How a minibinder fits molybdopterin adenylyltransferase, mutation by mutation

The target is a bacterial molybdopterin adenylyltransferase, an enzyme of molybdenum cofactor biosynthesis. The binder is a 65-residue minibinder. Every structure described here, and every gain, loss or null result, was computed rather than measured, and whether any of these designs really binds is unknown.

Target sequence: MQNMNKAAIITINDACALGQKEDTSGNLLINLLNNTGFEVISKIIISSDTEQIEKHLNIYSANENLSLIITIGGTGIGNKDYTPEITKKIIEKEVPGISELIRLKMAEDDANAFLTRIIAGIKNKILIINFPGRIKAVEKAFEAIKDILPNAISQIKA
Starting design: SSEELYKEAKKLFEKLFRPESKYVEKIRKKGDGSSSKPYTGEDAFRPNKQDEELFDRYLKIQKQQ

Folding the sequences together gives this model.
């Protein structure tokens, strides 16, 4: 009913946070969301610091004007990849089918899709979804889920 | 000083939800038919240490409510 189309994006990338690299994945996602009926009302770029990830997930998930939060990055098997663990700590209910759908879509082109540890869940009636960090993976992830997002958000907000 | 914290936090949240990037404010202010450009990321919000400390202080007070 209210604010069913408002989204926020958190890019988690050390080089981007330092201003050393352009957040091309985040820029693409903003455009993809805006072209499909969402309004991106906030975007932030932060480092892979787990306290920063948790802080900003809490800030966004407390904003009742949001229906969707997408994180980009920190989802691999590397030493600094903690986005899924922090997200798991935050969410009230996991929606594992969303992450499964994304991995399957990405796997059409790259079996390494199964190394991404993305999750999706719900906090405070807001859908939170992890995306991998690479630009082609962001494009594939959005393609995988774009058609189910309106129904998912409608059921969450009901 | 609690009033000063809310004033500073309000500025920070306005920056967060209406970042210096033009992707939101330009769409709203350019209702005159001029072309809108795809978001390019030049004005992306990257909180500095002071921003993060202000977020921390504000969140601490909110949790006490």

The starting design was modelled against a mostly greasy patch of the target with polar and charged residues around it. The patch is built from a strand (S42 to I46), a helix carrying K55, H56, I59 and Y60, and a second helix with N27 and I30. The binder's first helix placed F13 on the target's I59 and L16 on I44 and Y60, while F17, just beyond that helix, packed on S42, Y60 and N63. Its third helix set E52 and D56 beside the positively charged K55, with F55 and L59 against I59. Between the helices, a long loop ran along the strand. There Y39 packed on N27 and I30, F45 paired backbone to backbone with I45, and the side chain of R46 hydrogen-bonded to the backbone of C16. Each trial below changed one or more binder residues and was compared with the current lead, the best design up to that point.

1. The first trial combined three mutations: L to F at position 16, E to A at position 20 and F to V at position 55. The modelled interaction got stronger, so all three were carried forward. In the first helix, L16 had packed on I44 and Y60; F16 packed on H56, I59 and Y60 and kept its backbone hydrogen bond to S42. In the third helix, V55 gave up H56 but still packed on I59 and also met K55. Position 20, in a loop, went from no steady contact to A20 resting on the target's E39. A flat aromatic ring probably suits the H56 and Y60 surface, but the trial does not separate the three contributions.

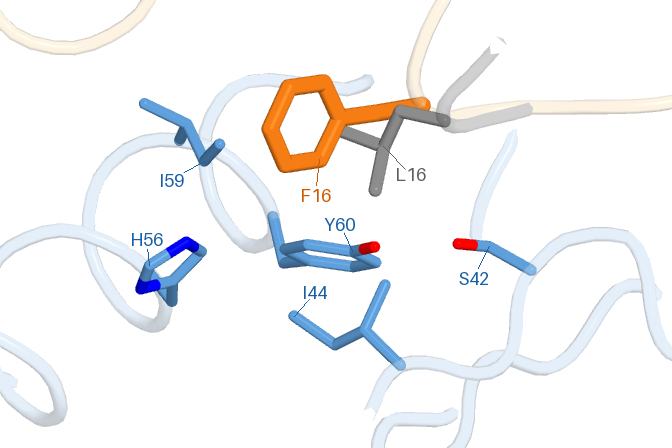
Close-up of L to F at position 16, with the old side chain gray, the new one orange, and target residues S42, I44, H56, I59 and Y60 blue. Throughout, dashed lines are the polar contacts of just the one model drawn; the text goes by what most predictions agree on, which may be fewer bonds.

2. Next came F to Y at position 17 together with E to L at position 52. The modelled interaction became much weaker, and the current lead stood. F17 had been buried among the target's I41, S42, Y60, N63 and L66, while E52 made a salt bridge with K55 and a hydrogen bond to H56. The model found no dependable placement for the double mutant, so its new contacts cannot be read. Leucine cannot replace a negative charge facing K55, which may explain part of the loss, but the tyrosine may share the blame.

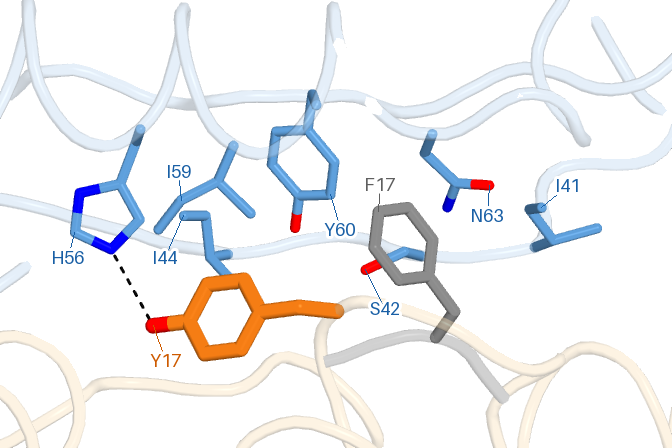
Close-up of F to Y at position 17, with target residues I41, S42, I44, H56, I59, Y60 and N63 among those drawn.

3. This trial paired G to Q at position 31 with P to S at position 38, both in the loop after the second helix. The modelled interaction was much weaker, and neither mutation was kept. G31 had no steady contact with the target, and P38 only grazed N31. No reliable pose emerged for the variant. Proline is stiff and serine is not, so a looser loop is one possible cause, though the contacts themselves do not explain so large a drop.

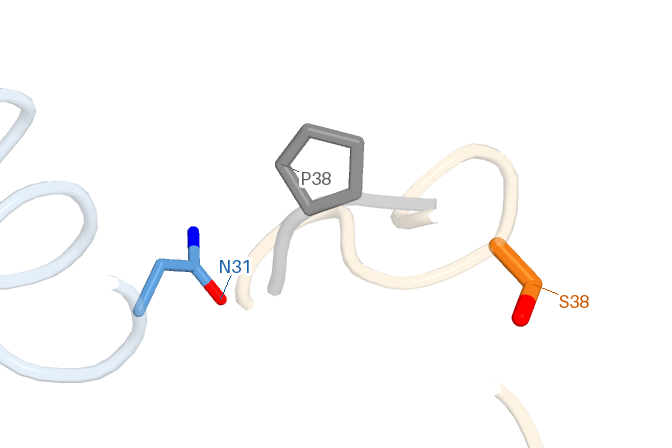
Close-up of P to S at position 38, the variant laid onto the earlier design's pose, with target residue N31.

4. Two mutations at the edges followed: S to L at position 21 and Q to K at position 62. The modelled interaction weakened, and the lead did not change. S21, in a loop, touched nothing steadily before or after, and Q62, near the end of the third helix, lost its slight contact with A62. The larger changes lay elsewhere: F17 no longer packed on L66, R18 lost its backbone pairing with I41, and A20 came away from the target's E39. These losses fit a poorer seat for the binder, but they do not show which mutation caused it.

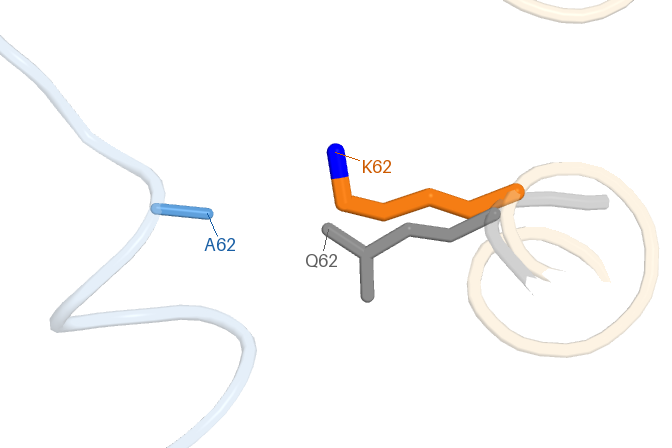
Close-up of Q to K at position 62, with target residue A62.

5. Here a single mutation was made, T to V at position 40 in the long loop. The modelled interaction came out weaker, and T40 was retained. The backbone of T40 had hydrogen-bonded to N27, whereas V40 held no steady contact. Nearby, Y23 lost its backbone hydrogen bond to N34 and its packing on the target's V40 and I41. Valine also has a backbone, so the lost bond suggests that the loop moved, not simply that a polar group was missing.

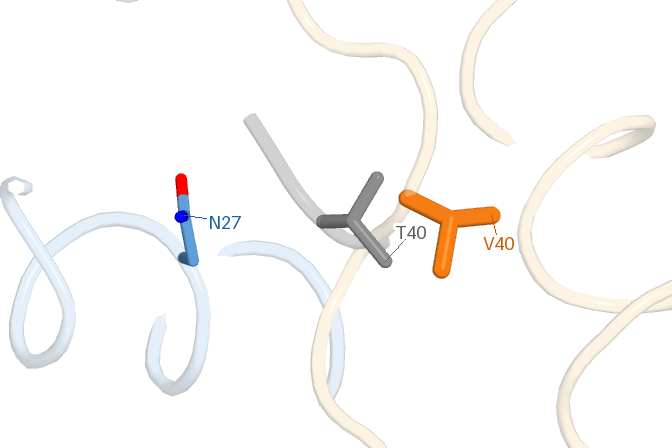
Close-up of T to V at position 40, with target residue N27.

6. The mutation was F to L at position 17, this time alone. The modelled interaction grew much weaker, and F17 stayed. The phenylalanine had filled a pocket lined by I41, S42, Y60, N63 and L66; with leucine, the model could not settle on a trustworthy pose. Leucine is greasy too, so the likely shortfall is the size and flatness of the aromatic ring.

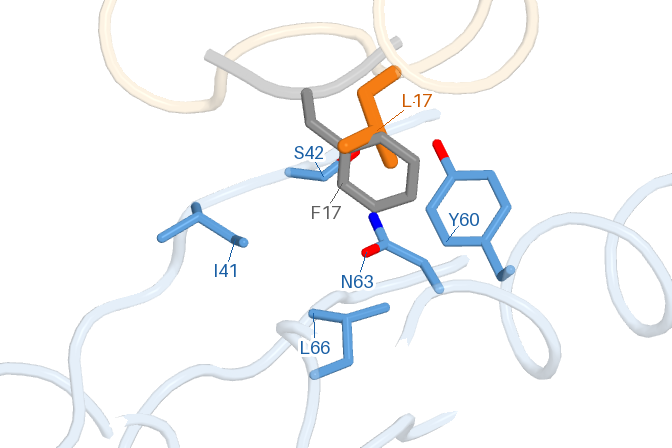
Close-up of F to L at position 17, with target residues I41, S42, Y60, N63 and L66.

7. Two neighbors in the loop were changed: P to S at position 38 and Y to E at position 39. The modelled interaction weakened, and the lead was left as it was. Y39 had packed on N27 and I30 and made a backbone hydrogen bond to N31; E39 made no steady contact, and neither did S38. The whole binder shifted, with F13 leaving N63 and F17 leaving L66, while the side chain of Y23 gained a hydrogen bond to N27. A charged glutamate is a poor stand-in for a ring against I30, although P38S may have contributed.

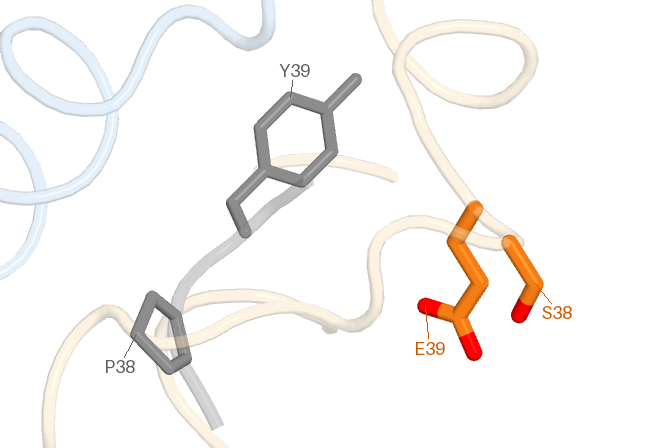
Close-up of Y to E at position 39 and P to S at position 38, the old binder laid onto the new pose; no target residue is close enough to be drawn.

8. S to L at position 21 was joined with T to V at position 40. The modelled interaction was much weaker, and both mutations were dropped. S21 had no steady contact to lose, while the backbone of T40 was bonded to N27. The pair gave no pose firm enough to interpret. Valine at position 40 had already cost something by itself, so S21L may have added to the harm, but the contacts cannot confirm it.

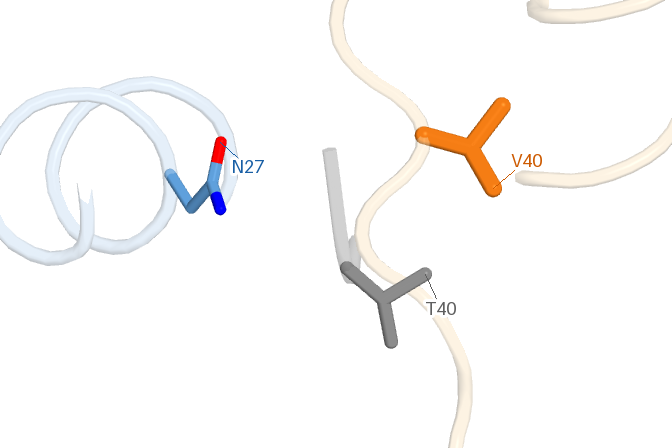
Close-up of T to V at position 40, the variant laid onto the earlier design's pose, with target residue N27.

9. This trial was a lone reversal, F to L at position 16. The modelled interaction became much weaker, and F16 remained. The phenylalanine had packed on H56, I59 and Y60, with its backbone bonded to S42; the leucine version had no confident placement. This supports a real role for the ring at position 16. Leucine did give a readable pose in the starting design, however, so the size of the loss belongs to the current lead, with its A20 and V55.

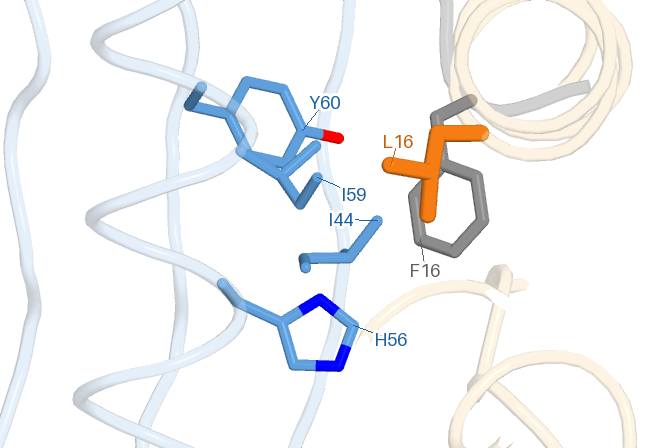
Close-up of F to L at position 16, with target residues I44, H56, I59 and Y60.

10. T to V at position 40 was tried with Y to F at position 58 in the third helix. The modelled interaction was weaker, and neither mutation was adopted. F58 packed on I59 and A62 just as Y58 had, while V40 did no more than graze N31. F16 and P47 gained packing on I44, but Y23 again lost its backbone bond to N34, and Y39 came off N27 and I30. Since V40 alone had also weakened the prediction, it is the likelier source of the loss.

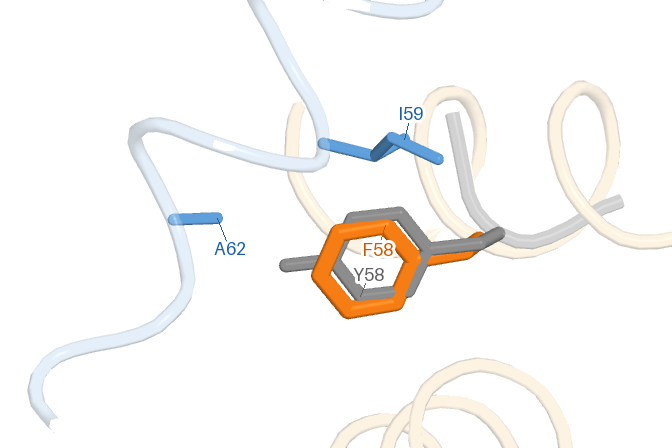
Close-up of Y to F at position 58, with target residues I59 and A62.

11. The same change, Y to F at position 58, was now combined with E to K at position 42. The modelled interaction weakened, and the lead was unchanged. Residue 42, in the loop, had no steady contact in either form, and F58 kept I59 but lost A62. Y23 and V24 gained contacts, yet F13 lost N63, F16 lost its backbone bond to S42, and F17 lost I41. E42K reverses a charge, but the contacts do not show how that would have caused these changes.

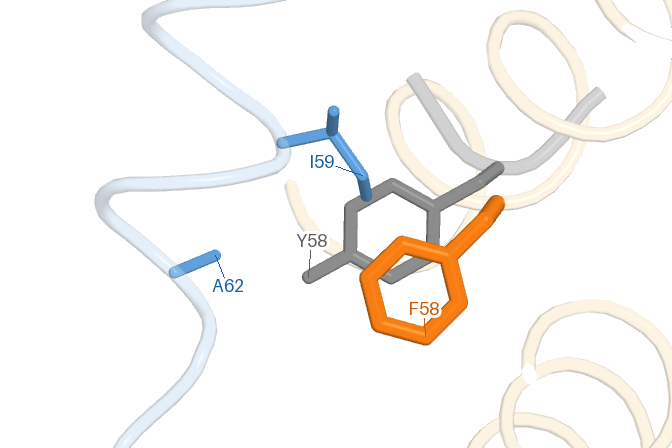
Close-up of Y to F at position 58, with target residues I59 and A62.

12. One mutation was made, Y to F at position 39. The modelled interaction got stronger, and F39 joined the lead. Y39 had packed on N27 and I30; F39 left N27, kept I30 and spread over the target's V40, I41, S42 and K43, with its backbone now bonded to N34. F16 also reached I44 and R18 reached I41, although Y23 lost I30 and its backbone bond to N34. Without the polar hydroxyl, the ring probably sits more comfortably against this largely greasy surface.

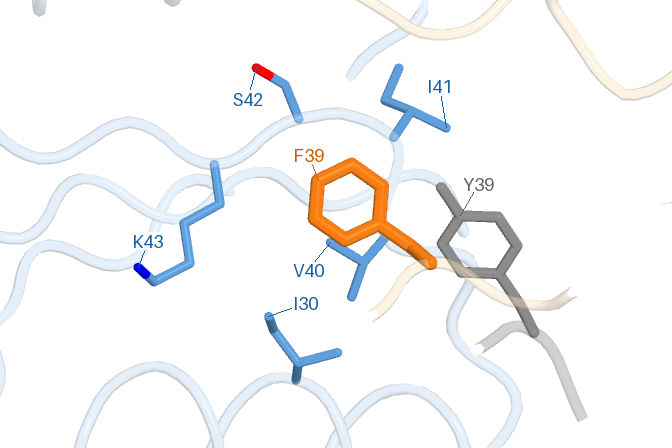
Close-up of Y to F at position 39, the old binder laid onto the new pose, with target residues I30, V40, I41, S42 and K43.

13. E to Q at position 25 was paired with Y to F at position 58. The modelled interaction strengthened, and both mutations were carried forward. Residue 25, in the second helix, had no steady contact before or after, and F58 packed on I59 and A62 exactly as Y58 had. The contacts therefore do not explain the gain. Burying a ring without a hydroxyl may help at position 58, but E25Q cannot be ruled out as the source.

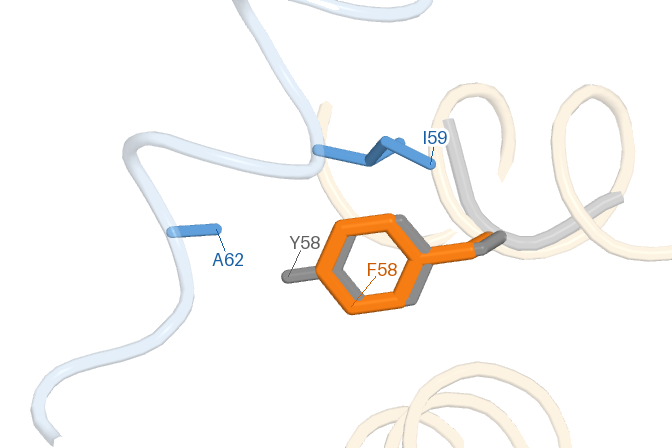
Close-up of Y to F at position 58, with target residues I59 and A62.

14. Y to E at position 6 and G to Q at position 31 were tested together. The modelled interaction was essentially unchanged, and the lead was kept. Neither position, one in the first helix and one in the loop, had a steady contact with the target in either form. That fits the flat result, since little at the interface was disturbed.

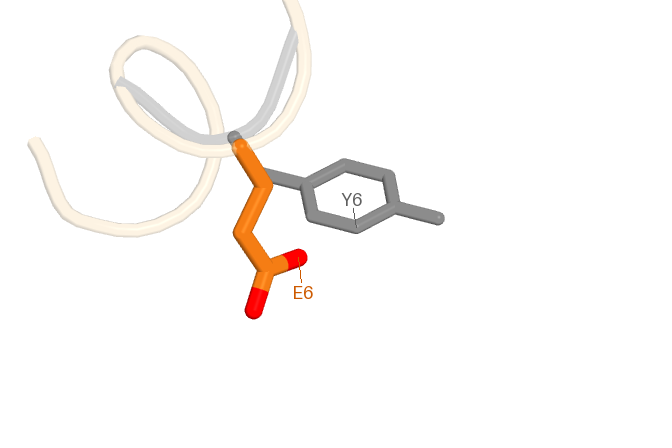
Close-up of Y to E at position 6; no target residue is close enough to be drawn.

15. Three loop mutations were combined: G to Q at position 31, P to S at position 38 and E to K at position 42. The modelled interaction became much weaker, and none was retained. Q31 just reached N31, S38 lost P38's faint contact with N34, and K42 touched nothing steadily. The binder shifted, costing F39 its packing on I30 and its backbone bond to N34, and R18 its packing on I41. G31Q had been harmless beside Y6E, so suspicion falls more on P38S and E42K, which this trial cannot separate.

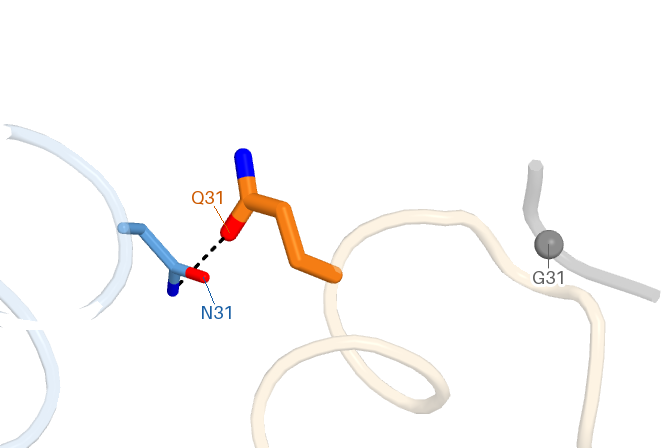
Close-up of G to Q at position 31, the old binder laid onto the new pose, with target residue N31.

16. The mutations here were F to L at position 39, A to D at position 44 and D to G at position 56. The modelled interaction was much weaker, and the lead held. F39 had covered I30 and the strand from V40 to K43, A44 had packed on K43, and D56 had formed a salt bridge with K55. The triple mutant settled into no dependable pose. Losing the ring and losing the negative charge near K55 are both plausible causes, and nothing here divides the blame.

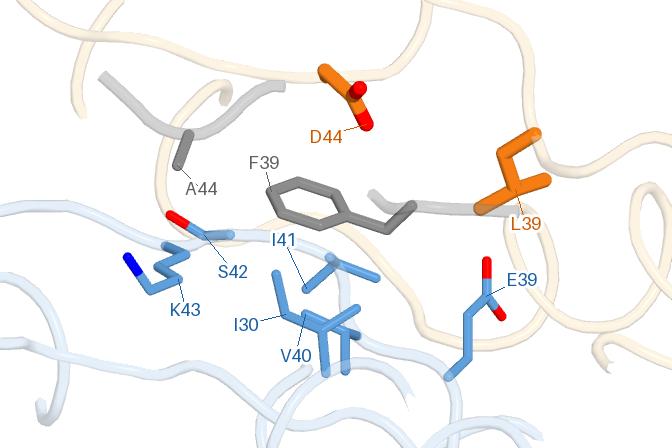
Close-up of F to L at position 39 and A to D at position 44, the variant laid onto the earlier design's pose, with target residues I30, V40, I41, S42 and K43 among those drawn.

17. T to V at position 40 was made alone in the improved lead. The modelled interaction became much weaker, and T40 stayed. By now T40 only brushed I30, and V40 had no steady contact. Its neighbor F39 lost the backbone bond to N34 and its packing on the target's V40, and R18 came off I41. So small a direct contact does not account for the drop; an effect on the shape of the loop is a reasonable guess.

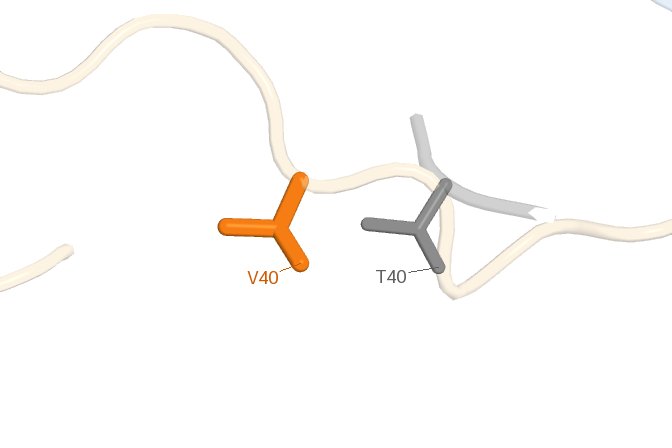
Close-up of T to V at position 40, the old binder laid onto the new pose; no target residue is close enough to be drawn.

The best design overall was the one from trial 13, carrying L16F, E20A, E25Q, Y39F, F55V and Y58F. Its modelled interaction was far stronger than that of the starting design.

Final design: SSEELYKEAKKLFEKFFRPASKYVQKIRKKGDGSSSKPFTGEDAFRPNKQDEELVDRFLKIQKQQ

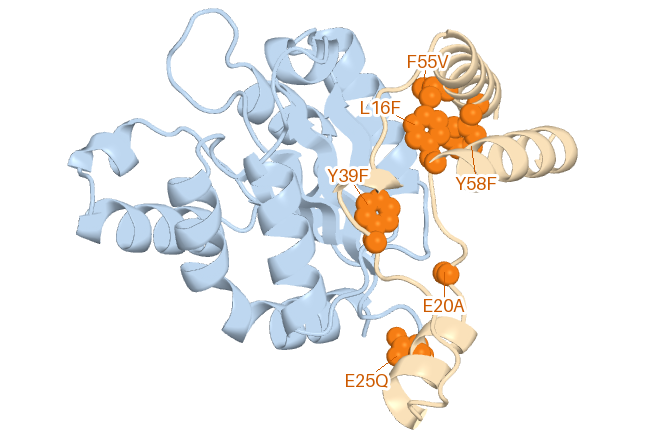
The whole final complex, with the target pale blue, the binder pale orange, and the side chains that differ from the start shown as orange spheres.

What this target wants from a binder, as far as the predictions go, is aromatic rings on its greasy surface and negative charge beside K55. Position 17 favors phenylalanine, set among I41, S42, Y60, N63 and L66: leucine alone was much worse, and tyrosine failed in company with E52L. Position 16 also favors phenylalanine, against I44, H56, I59 and Y60, and going back to leucine was costly in the improved design. At position 39, phenylalanine was predicted to beat tyrosine along the strand from V40 to K43, while glutamate and leucine fared badly in combinations.

In the third helix, the predictions favor keeping E52 and D56 near K55, though each was replaced only alongside other mutations. V55 and F58 suit the surface around I59, but their separate benefits were never isolated. F45, R46 and P47 were not varied; their contacts suggest keeping a greasy ring and a proline on the strand, and an arginine side chain that can bond to the backbone of C16 and A17.

The loop needs care even where it hardly touches the target. Valine at position 40 weakened the prediction every time, twice by itself. Serine at position 38 appeared only in weaker variants, always with other mutations, so keeping proline is the cautious choice. Lysine at position 42 is suspect on similar grounds. Positions 6 and 31 look more tolerant, since changing them together made no real difference in the improved design.